# Designing a nanobody against an Agromyces peptidase inhibitor family I36 protein

The target is a peptidase inhibitor family I36 protein from Agromyces, possibly a single domain of it: MQVRINQVLSEFPGGIQTAANEVSWGNGDVVLTIADPNSPSALSIGGCATGAHCVFSASNLTGSMMTFNSCATQSVAPLGAAVRSIANARSSVAVRAYNDLGALGSVTANSWANTSWATTKVGC

The starting nanobody, numbered sequentially rather than by an antibody scheme: QVQLQESGGGLVQAGGSLRLSCAASGQFSSDARLGWFRQAPGKEREFVALIYWSSGSTYYADSVQGRFTISRDNAETTVYLQMNSLKPEDTAVYYCAAIQRPSPDSGRLRIYWGQGTQVTVSS

Predicted structure:
Amino acid sequence: MQVRINQVLSEFPGGIQTAANEVSWGNGDVVLTIADPNSPSALSIGGCATGAHCVFSASNLTGSMMTFNSCATQSVAPLGAAVRSIANARSSVAVRAYNDLGALGSVTANSWANTSWATTKVGC
Amino acid sequence: QVQLQESGGGLVQAGGSLRLSCAASGQFSSDARLGWFRQAPGKEREFVALIYWSSGSTYYADSVQGRFTISRDNAETTVYLQMNSLKPEDTAVYYCAAIQRPSPDSGRLRIYWGQGTQVTVSS
Repeated sequence: MQVRINQVLSEFPGGIQTAANEVSWGNGDVVLTIADPNSPSALSIGGCATGAHCVFSASNLTGSMMTFNSCATQSVAPLGAAVRSIANARSSVAVRAYNDLGALGSVTANSWANTSWATTKVGC
Repeated sequence: QVQLQESGGGLVQAGGSLRLSCAASGQFSSDARLGWFRQAPGKEREFVALIYWSSGSTYYADSVQGRFTISRDNAETTVYLQMNSLKPEDTAVYYCAAIQRPSPDSGRLRIYWGQGTQVTVSS
């Protein structure tokens, strides 16, 4: 676990480790939660926080997760894996997925989807 | 909302010990984690140690494992960092931090910082 956290902190500067398996950027604006079956004190692993949108490294909202609190278009690279599912826990806006060439698709408010898109960024 | 005040920093010789204190006040959720970070001149702020408030579980950076001990006083919401076998590379400003989601209905993680206390380890 800590080896992977250290790699994330080195590759993506400005992160703050906020738990054994968690890194935050921008004072909680973006949060990476690495899947850890040995982290019993975490509130929720695999749950997307109300009012945010999230990307997951596995289908059905499982695996490692990134949480995005702002609607700014931001990189999913810290996930360290392909995006396999997306949750939109926002009440009124769609979440858009992009690659380097343009828009790939969207997830409507209060919904989620599995995806095979080559997603590199998300925003809303 | 959350206020943090560090104390106990100073100048100490290599091999010495120092104990930092952090007085915390305000409202804390069951998700609260309190801990210590440090920043040396020209470097990014780095994780040192943290304690999960509800469980009391502790976690340390590899660079301080076995030398530093984080602890708490539940009655007064105070967090301590006992630093033993200090090295010149431990020289930094040490920050107390509180990390939590403010309520179960708020999804956003918040980080609250103290003002910092200087630790200088001379050889």

Every structure and effect described here is a prediction, and none rests on a binding measurement.

## 1. S106N, R110F and I111L

What happens when the binder's CDR3 takes S106N, R110F and I111L together?

Result: The combination is predicted to be beneficial. S106 has no lasting contact, whereas N106 forms a backbone-to-backbone hydrogen bond with target T50. R110 only grazes target N27, and F110 loses even that. Like I111, L111 rests against target I16 and T18, but it trades a backbone hydrogen bond to target N27 for packing against that residue. No single mutation can be credited, and all three enter the parent sequence, the best design so far and the basis of the next candidate.

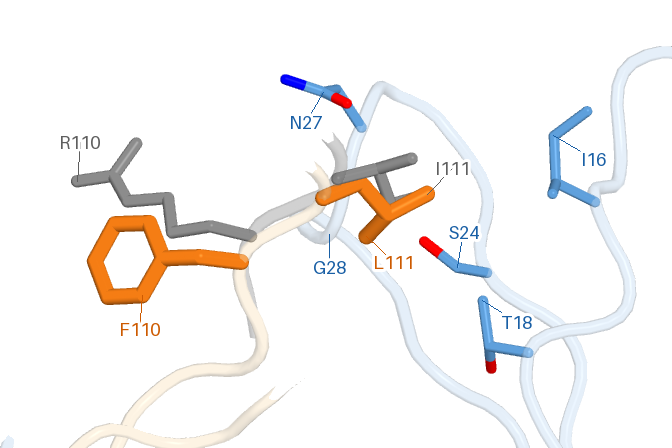
I111L and R110F near target I16, T18 and N27, with old side chains gray, new ones orange and target residues blue. Only one of the repeated predictions is pictured each time, with dashes for its possible hydrogen bonds; only those that persist from model to model count as bonds in the text.

## 2. Y59F

Does it matter if Y59F removes a hydroxyl group from the binder's CDR2?

Result: This mutation is expected to enhance affinity. Y59 lies against target A20, while F59 covers both A19 and A20. These alanines offer small nonpolar side chains, which plausibly suit a ring without a polar tip. Y59F joins the parent sequence.

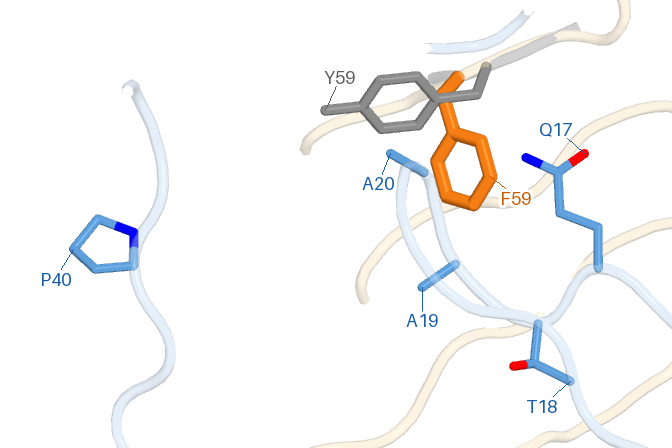
Y59F beside target Q17, T18, A19 and A20.

## 3. R33T, I99T and R101D

How does the binder respond to R33T in CDR1 with I99T and R101D in CDR3?

Result: The candidate is predicted to be strongly deleterious. It cannot be placed reliably on the target, so only the old contacts offer clues. R33 and R101 both form salt bridges with target E22, R33 also hydrogen-bonds to the backbone of target T18, and I99 sits against T18. Removing both positive charges and putting an aspartate near the glutamate is a likely cause, though I99T may contribute. The parent sequence stands.

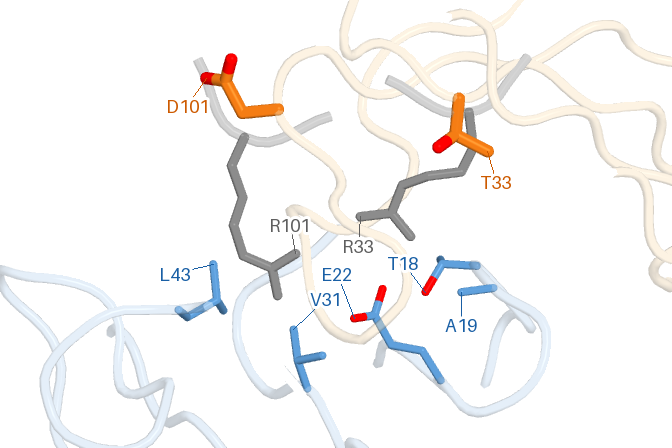
R33T and R101D laid onto the parent's pose, near target T18, A19 and E22.

## 4. I99K, L109F and L111I

What follows from changing three aliphatic CDR3 residues through I99K, L109F and L111I?

Result: Affinity is expected to fall sharply, and no dependable bound arrangement emerges. In the parent, all three residues meet target T18, with L109 also reaching target V31 and L111 reaching target I16 and N27. A charge, a larger ring or different branching could each disturb this cluster, but their effects cannot be separated here. None is kept.

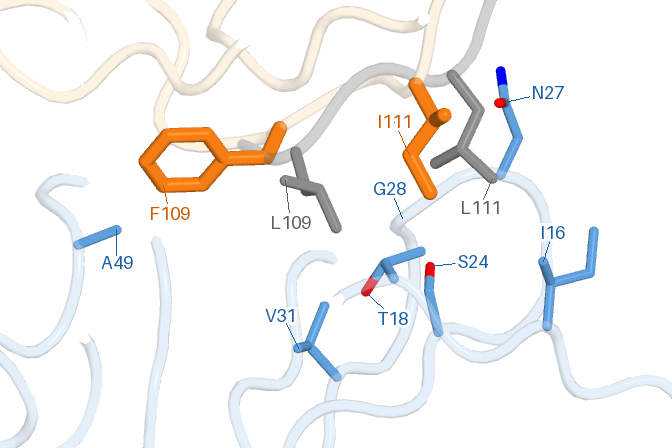
L109F and L111I among target I16, T18, N27 and V31.

## 5. L111S

What does L111S, which puts a small polar side chain in CDR3, do on its own?

Result: It is predicted to be strongly deleterious. L111 fits against target I16, T18 and N27, whereas S111 makes only a backbone hydrogen bond to N27. Binder R108 and L109 gain hydrogen bonds to the target backbone at G26 and G28, respectively, and R108 meets target D29, yet these do not compensate. Nonpolar bulk at position 111 appears to matter more, and the parent sequence keeps leucine.

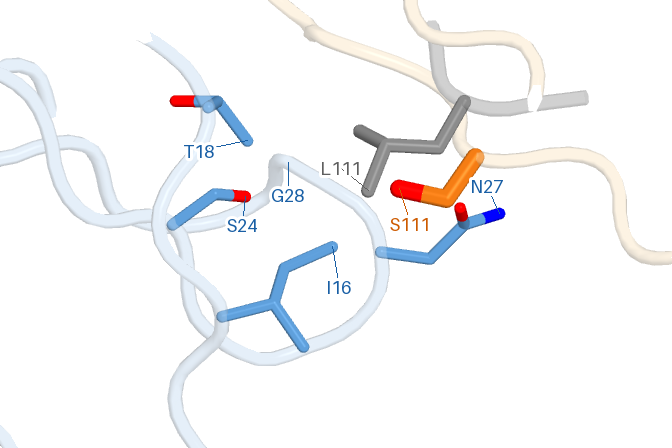
L111S next to target I16, T18 and N27.

## 6. L34M

Does exchanging one hydrophobic CDR1 residue for another, L34M, make a difference?

Result: The exchange is predicted to be neutral. Neither leucine nor methionine makes sustained contact with the target, even though the neighbouring binder residue R33 does. The mutation is not carried forward.

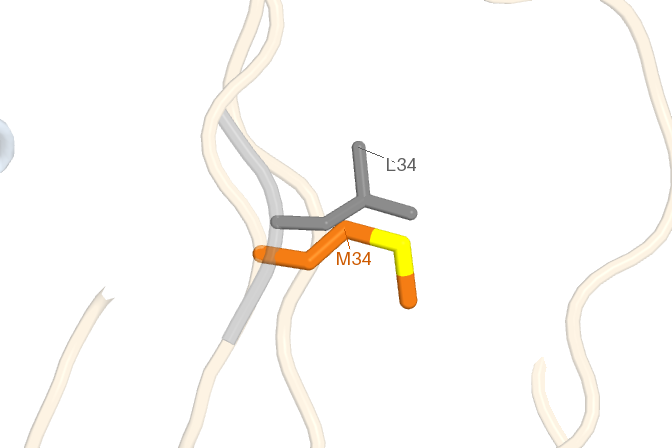
L34M, with no target residue near enough to be drawn.

## 7. F28L, P102A and S103G

How does a candidate with F28L in CDR1 and P102A and S103G in CDR3 fare?

Result: These mutations are expected to enhance affinity. None of the three positions engages the target consistently, before or after, so their own contacts do not explain the gain. Further along CDR3, N106 recovers the backbone-to-backbone hydrogen bond with target T50, seen in candidate 1 but missing from the parent's model. Removing a proline and adding a glycine may help the loop settle, although F28L could also matter. All three enter the parent sequence.

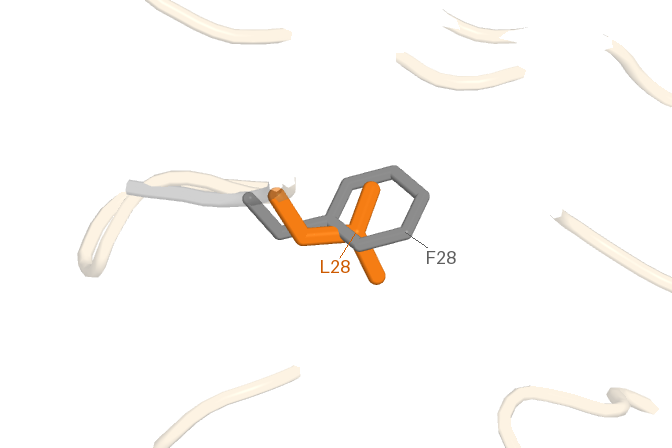
F28L, with no target residue within drawing range.

## 8. F59Y, N106S and L111I

What if F59Y, N106S and L111I return three binder positions to their starting residues?

Result: The reversal is predicted to be deleterious. Y59 keeps target A20 but loses A19, and S106 leans on target A49 instead of hydrogen-bonding to T50. I111 still meets target I16 and T18, with a backbone hydrogen bond replacing the packing at N27. New contacts from binder R108 to target G26 and G28 do not offset the combined change, and the parent sequence is retained.

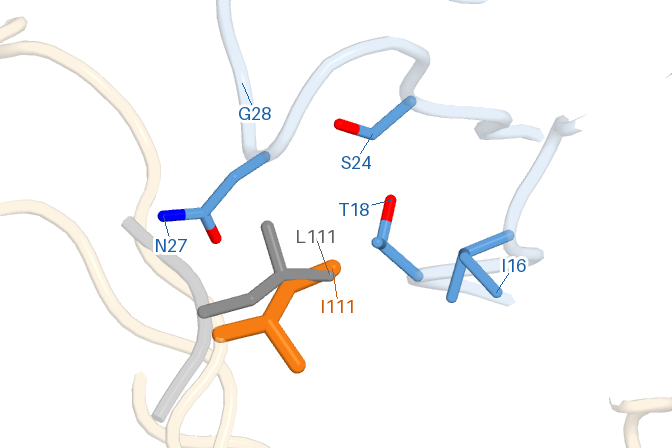
L111I alongside target I16, T18 and N27.

## 9. I99L

Can the interface tell two isomers apart when CDR3 takes I99L?

Result: This mutation is expected to reduce affinity greatly. I99 rests against target T18, while the leucine candidate yields no trustworthy complex. Since size and hydrophobicity hardly change, shape is the probable cause: isoleucine's branch close to the backbone may fit T18 or support the base of CDR3. I99 stays.

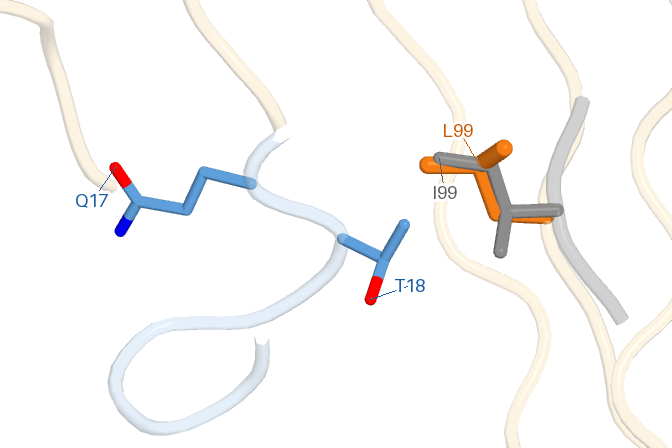
I99L beside target Q17 and T18.

## 10. N106S

What is the effect of N106S alone in the binder's CDR3?

Result: It is predicted to be deleterious. N106 hydrogen-bonds to target T50 through its backbone, whereas S106 merely brushes A49 and T50. Binder L111 also loses its packing against target N27. Serine has the same backbone atoms, so asparagine presumably acts by influencing how the loop sits. This may account for some of the loss in candidate 8, and N106 is kept.

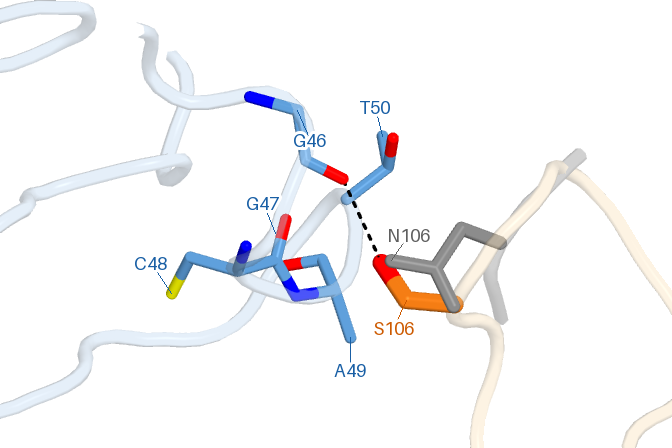
N106S near target C48, A49 and T50.

## 11. Y52R, R108K and L111I

Where does Y52R in CDR2, combined with R108K and L111I in CDR3, leave the binder?

Result: The set is predicted to be neutral. Y52 hydrogen-bonds to the backbone of target A20, while R52 only skims A19. K108 preserves the arginine's hydrogen bond to the backbone of target N27 and its contact with N69, and adds contact with G28. I111 remains against target I16 and T18 and makes its backbone hydrogen bond to N27. The mutations may each be mild or may offset one another, and the parent sequence is unchanged.

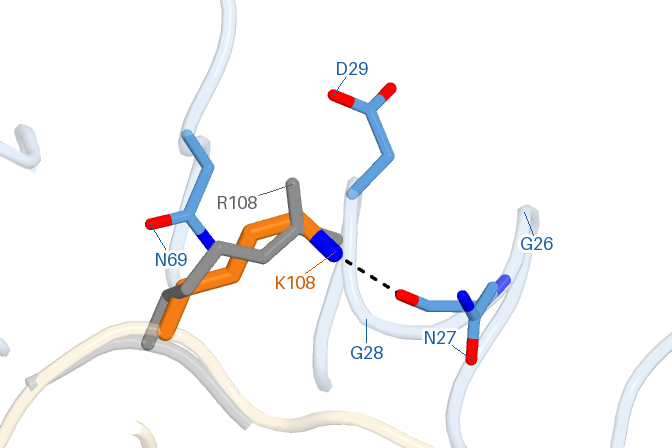
R108K among target N27, G28, D29 and N69.

## 12. F59M, N106F and L111T

What comes of giving the binder F59M, N106F and L111T?

Result: A large reduction in affinity is expected. M59 preserves the contacts with target A19 and A20, but F106 loses the hydrogen bonding to target T50 and makes only glancing contacts. T111 keeps target I16 and forms a backbone hydrogen bond to N27, yet gives up T18. Binder R108 again gains contacts with target G26 and G28. Candidates 5 and 10 make positions 111 and 106 the likelier sources of the loss. All three mutations are dropped.

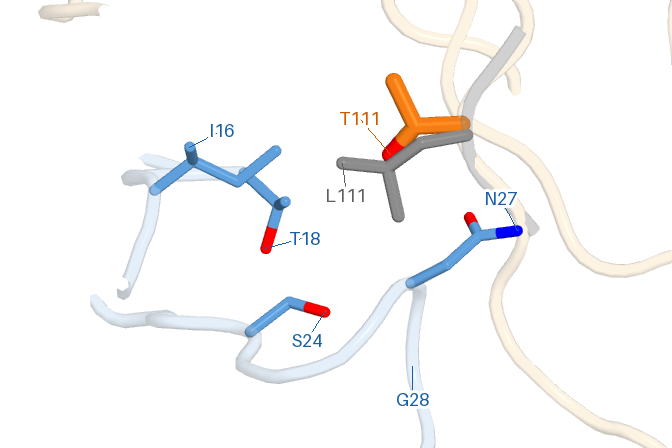
L111T near target I16, T18 and N27.

## 13. Y52I, G107M and R108S

How do Y52I in CDR2 and G107M and R108S in CDR3 act together?

Result: They are predicted to be strongly deleterious, leaving the binder's placement uncertain. In the parent, Y52 and R108 hydrogen-bond to the target backbone at A20 and N27, respectively, and G107 lightly contacts target A49. Isoleucine's side chain cannot form such a bond, serine may be too short, and methionine may crowd the loop. Any of these could be responsible, and none is adopted.

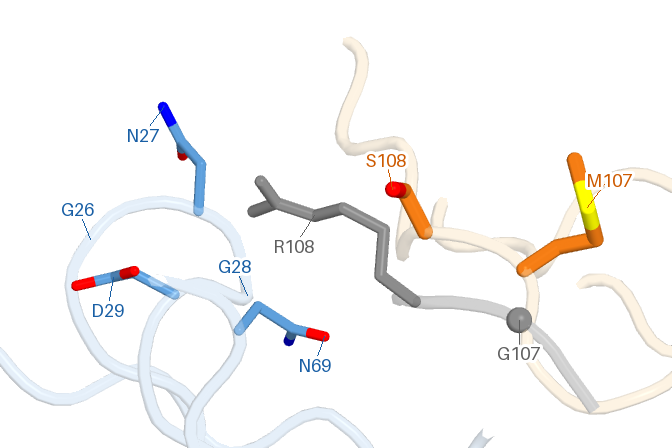
R108S and G107M with target N27, G28, D29 and N69.

## 14. Y52N

What happens when Y52N puts a different hydrogen-bonding side chain in CDR2?

Result: The mutation is expected to reduce affinity substantially. The tyrosine's hydrogen bond to the backbone of target A20 disappears, and N52 finds no stable partner on the target. Arginine also loses this bond in the neutral candidate 11, so side-chain reach or bulk may matter more than the bond itself, though that candidate's other mutations blur the comparison. Y52 remains.

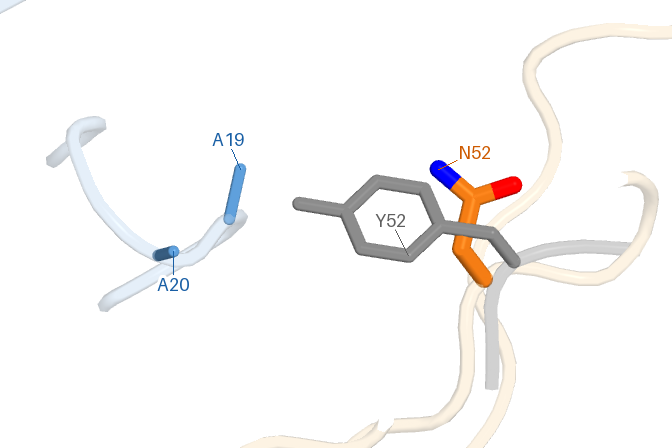
Y52N beside target A19 and A20.

## 15. R101N

How does the binder fare when R101N replaces a CDR3 charge with an amide?

Result: The effect is predicted to be strongly deleterious. R101 forms a salt bridge with target E22, and with asparagine there the complex cannot be modelled convincingly. The shorter, uncharged side chain probably cannot replace that pairing, and binder R33 alone seems insufficient. The parent sequence keeps R101.

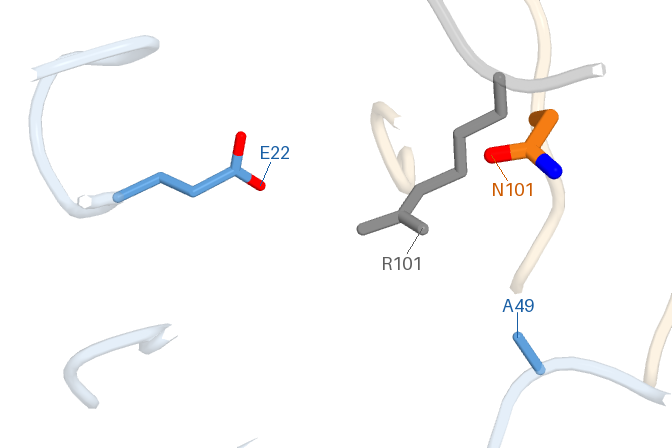
R101N with target E22 and A49.

## 16. Y52L, F59V and N106T

What do Y52L and F59V in CDR2 do alongside N106T in CDR3?

Result: Together they are expected to reduce affinity severely, and no reliable binding geometry is found. The candidate removes both aromatic rings that serve the target's A19 and A20 patch and alters the residue that hydrogen-bonds to target T50. The smaller side chains may fall short of the alanines, but the loss cannot be assigned to one mutation. The parent sequence stands.

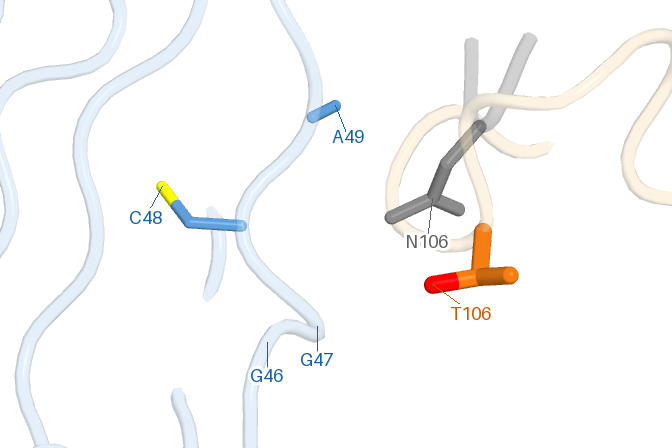
N106T near target G47, C48 and A49.

## 17. R33Y

What changes when R33Y exchanges the CDR1 arginine for an aromatic residue?

Result: This candidate is predicted to be strongly deleterious, with no credible bound structure. R33 both hydrogen-bonds to the backbone of target T18 and pairs with target E22. Tyrosine can donate a hydrogen bond but, like the threonine in candidate 3, lacks the positive charge, which probably prevents it from filling both roles. R33 is retained.

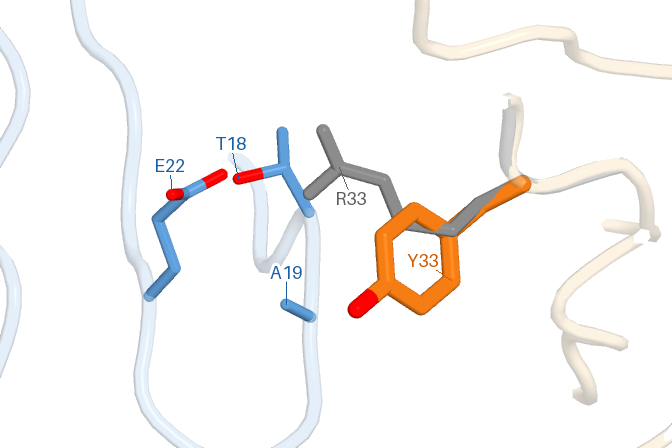
R33Y laid onto the parent's pose, near target T18, A19 and E22.

## The final design and what the target asks of a binder

The best design overall is candidate 7: QVQLQESGGGLVQAGGSLRLSCAASGQLSSDARLGWFRQAPGKEREFVALIYWSSGSTFYADSVQGRFTISRDNAETTVYLQMNSLKPEDTAVYYCAAIQRAGPDNGRLFLYWGQGTQVTVSS

It carries F28L, Y59F, P102A, S103G, S106N, R110F and I111L. Together these are predicted to be strongly beneficial relative to the starting nanobody, although the modelled interface is only moderately certain.

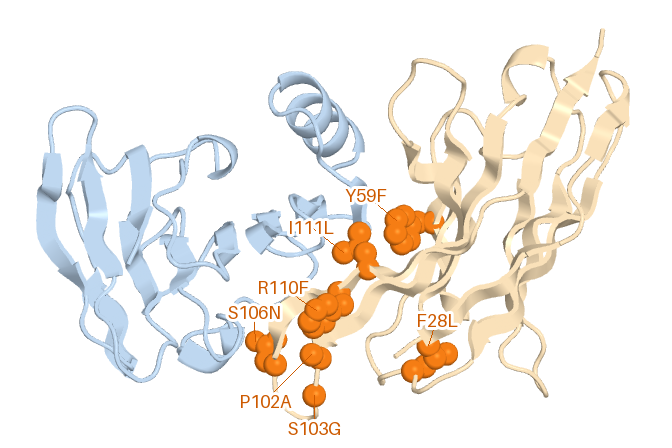
The whole final complex, with the target pale blue, the binder pale orange and side chains that differ from the start as orange spheres.

The predictions favor arginines at binder positions 33 and 101, both paired with target E22. They also favor nonpolar cover over the target's strand residues I16, T18 and V31, supplied by binder I99, L109 and L111. Position 99 appears to need isoleucine's particular shape, while position 111 suits leucine and accepts isoleucine in at least one combination. Binder F37, F47, L50 and W113 add contacts along target I16 to T18, but no candidate tests them.

Around this core, the predictions favor phenylalanine at binder position 59 against target A19 and A20, and a long side chain such as tyrosine at 52. In CDR3, they favor asparagine at 106 for backbone pairing with target T50, and arginine, or possibly lysine, at 108 to reach the backbone of target N27. Binder L28, A102 and G103 are favored as a group, without direct contacts.

The predictions argue against removing either arginine that faces target E22, placing small polar residues at binder positions 52 or 111, and treating leucine as interchangeable with isoleucine at 99. Extra hydrogen bonds to the target loop at G26 to G28 are not expected to make up for lost nonpolar packing.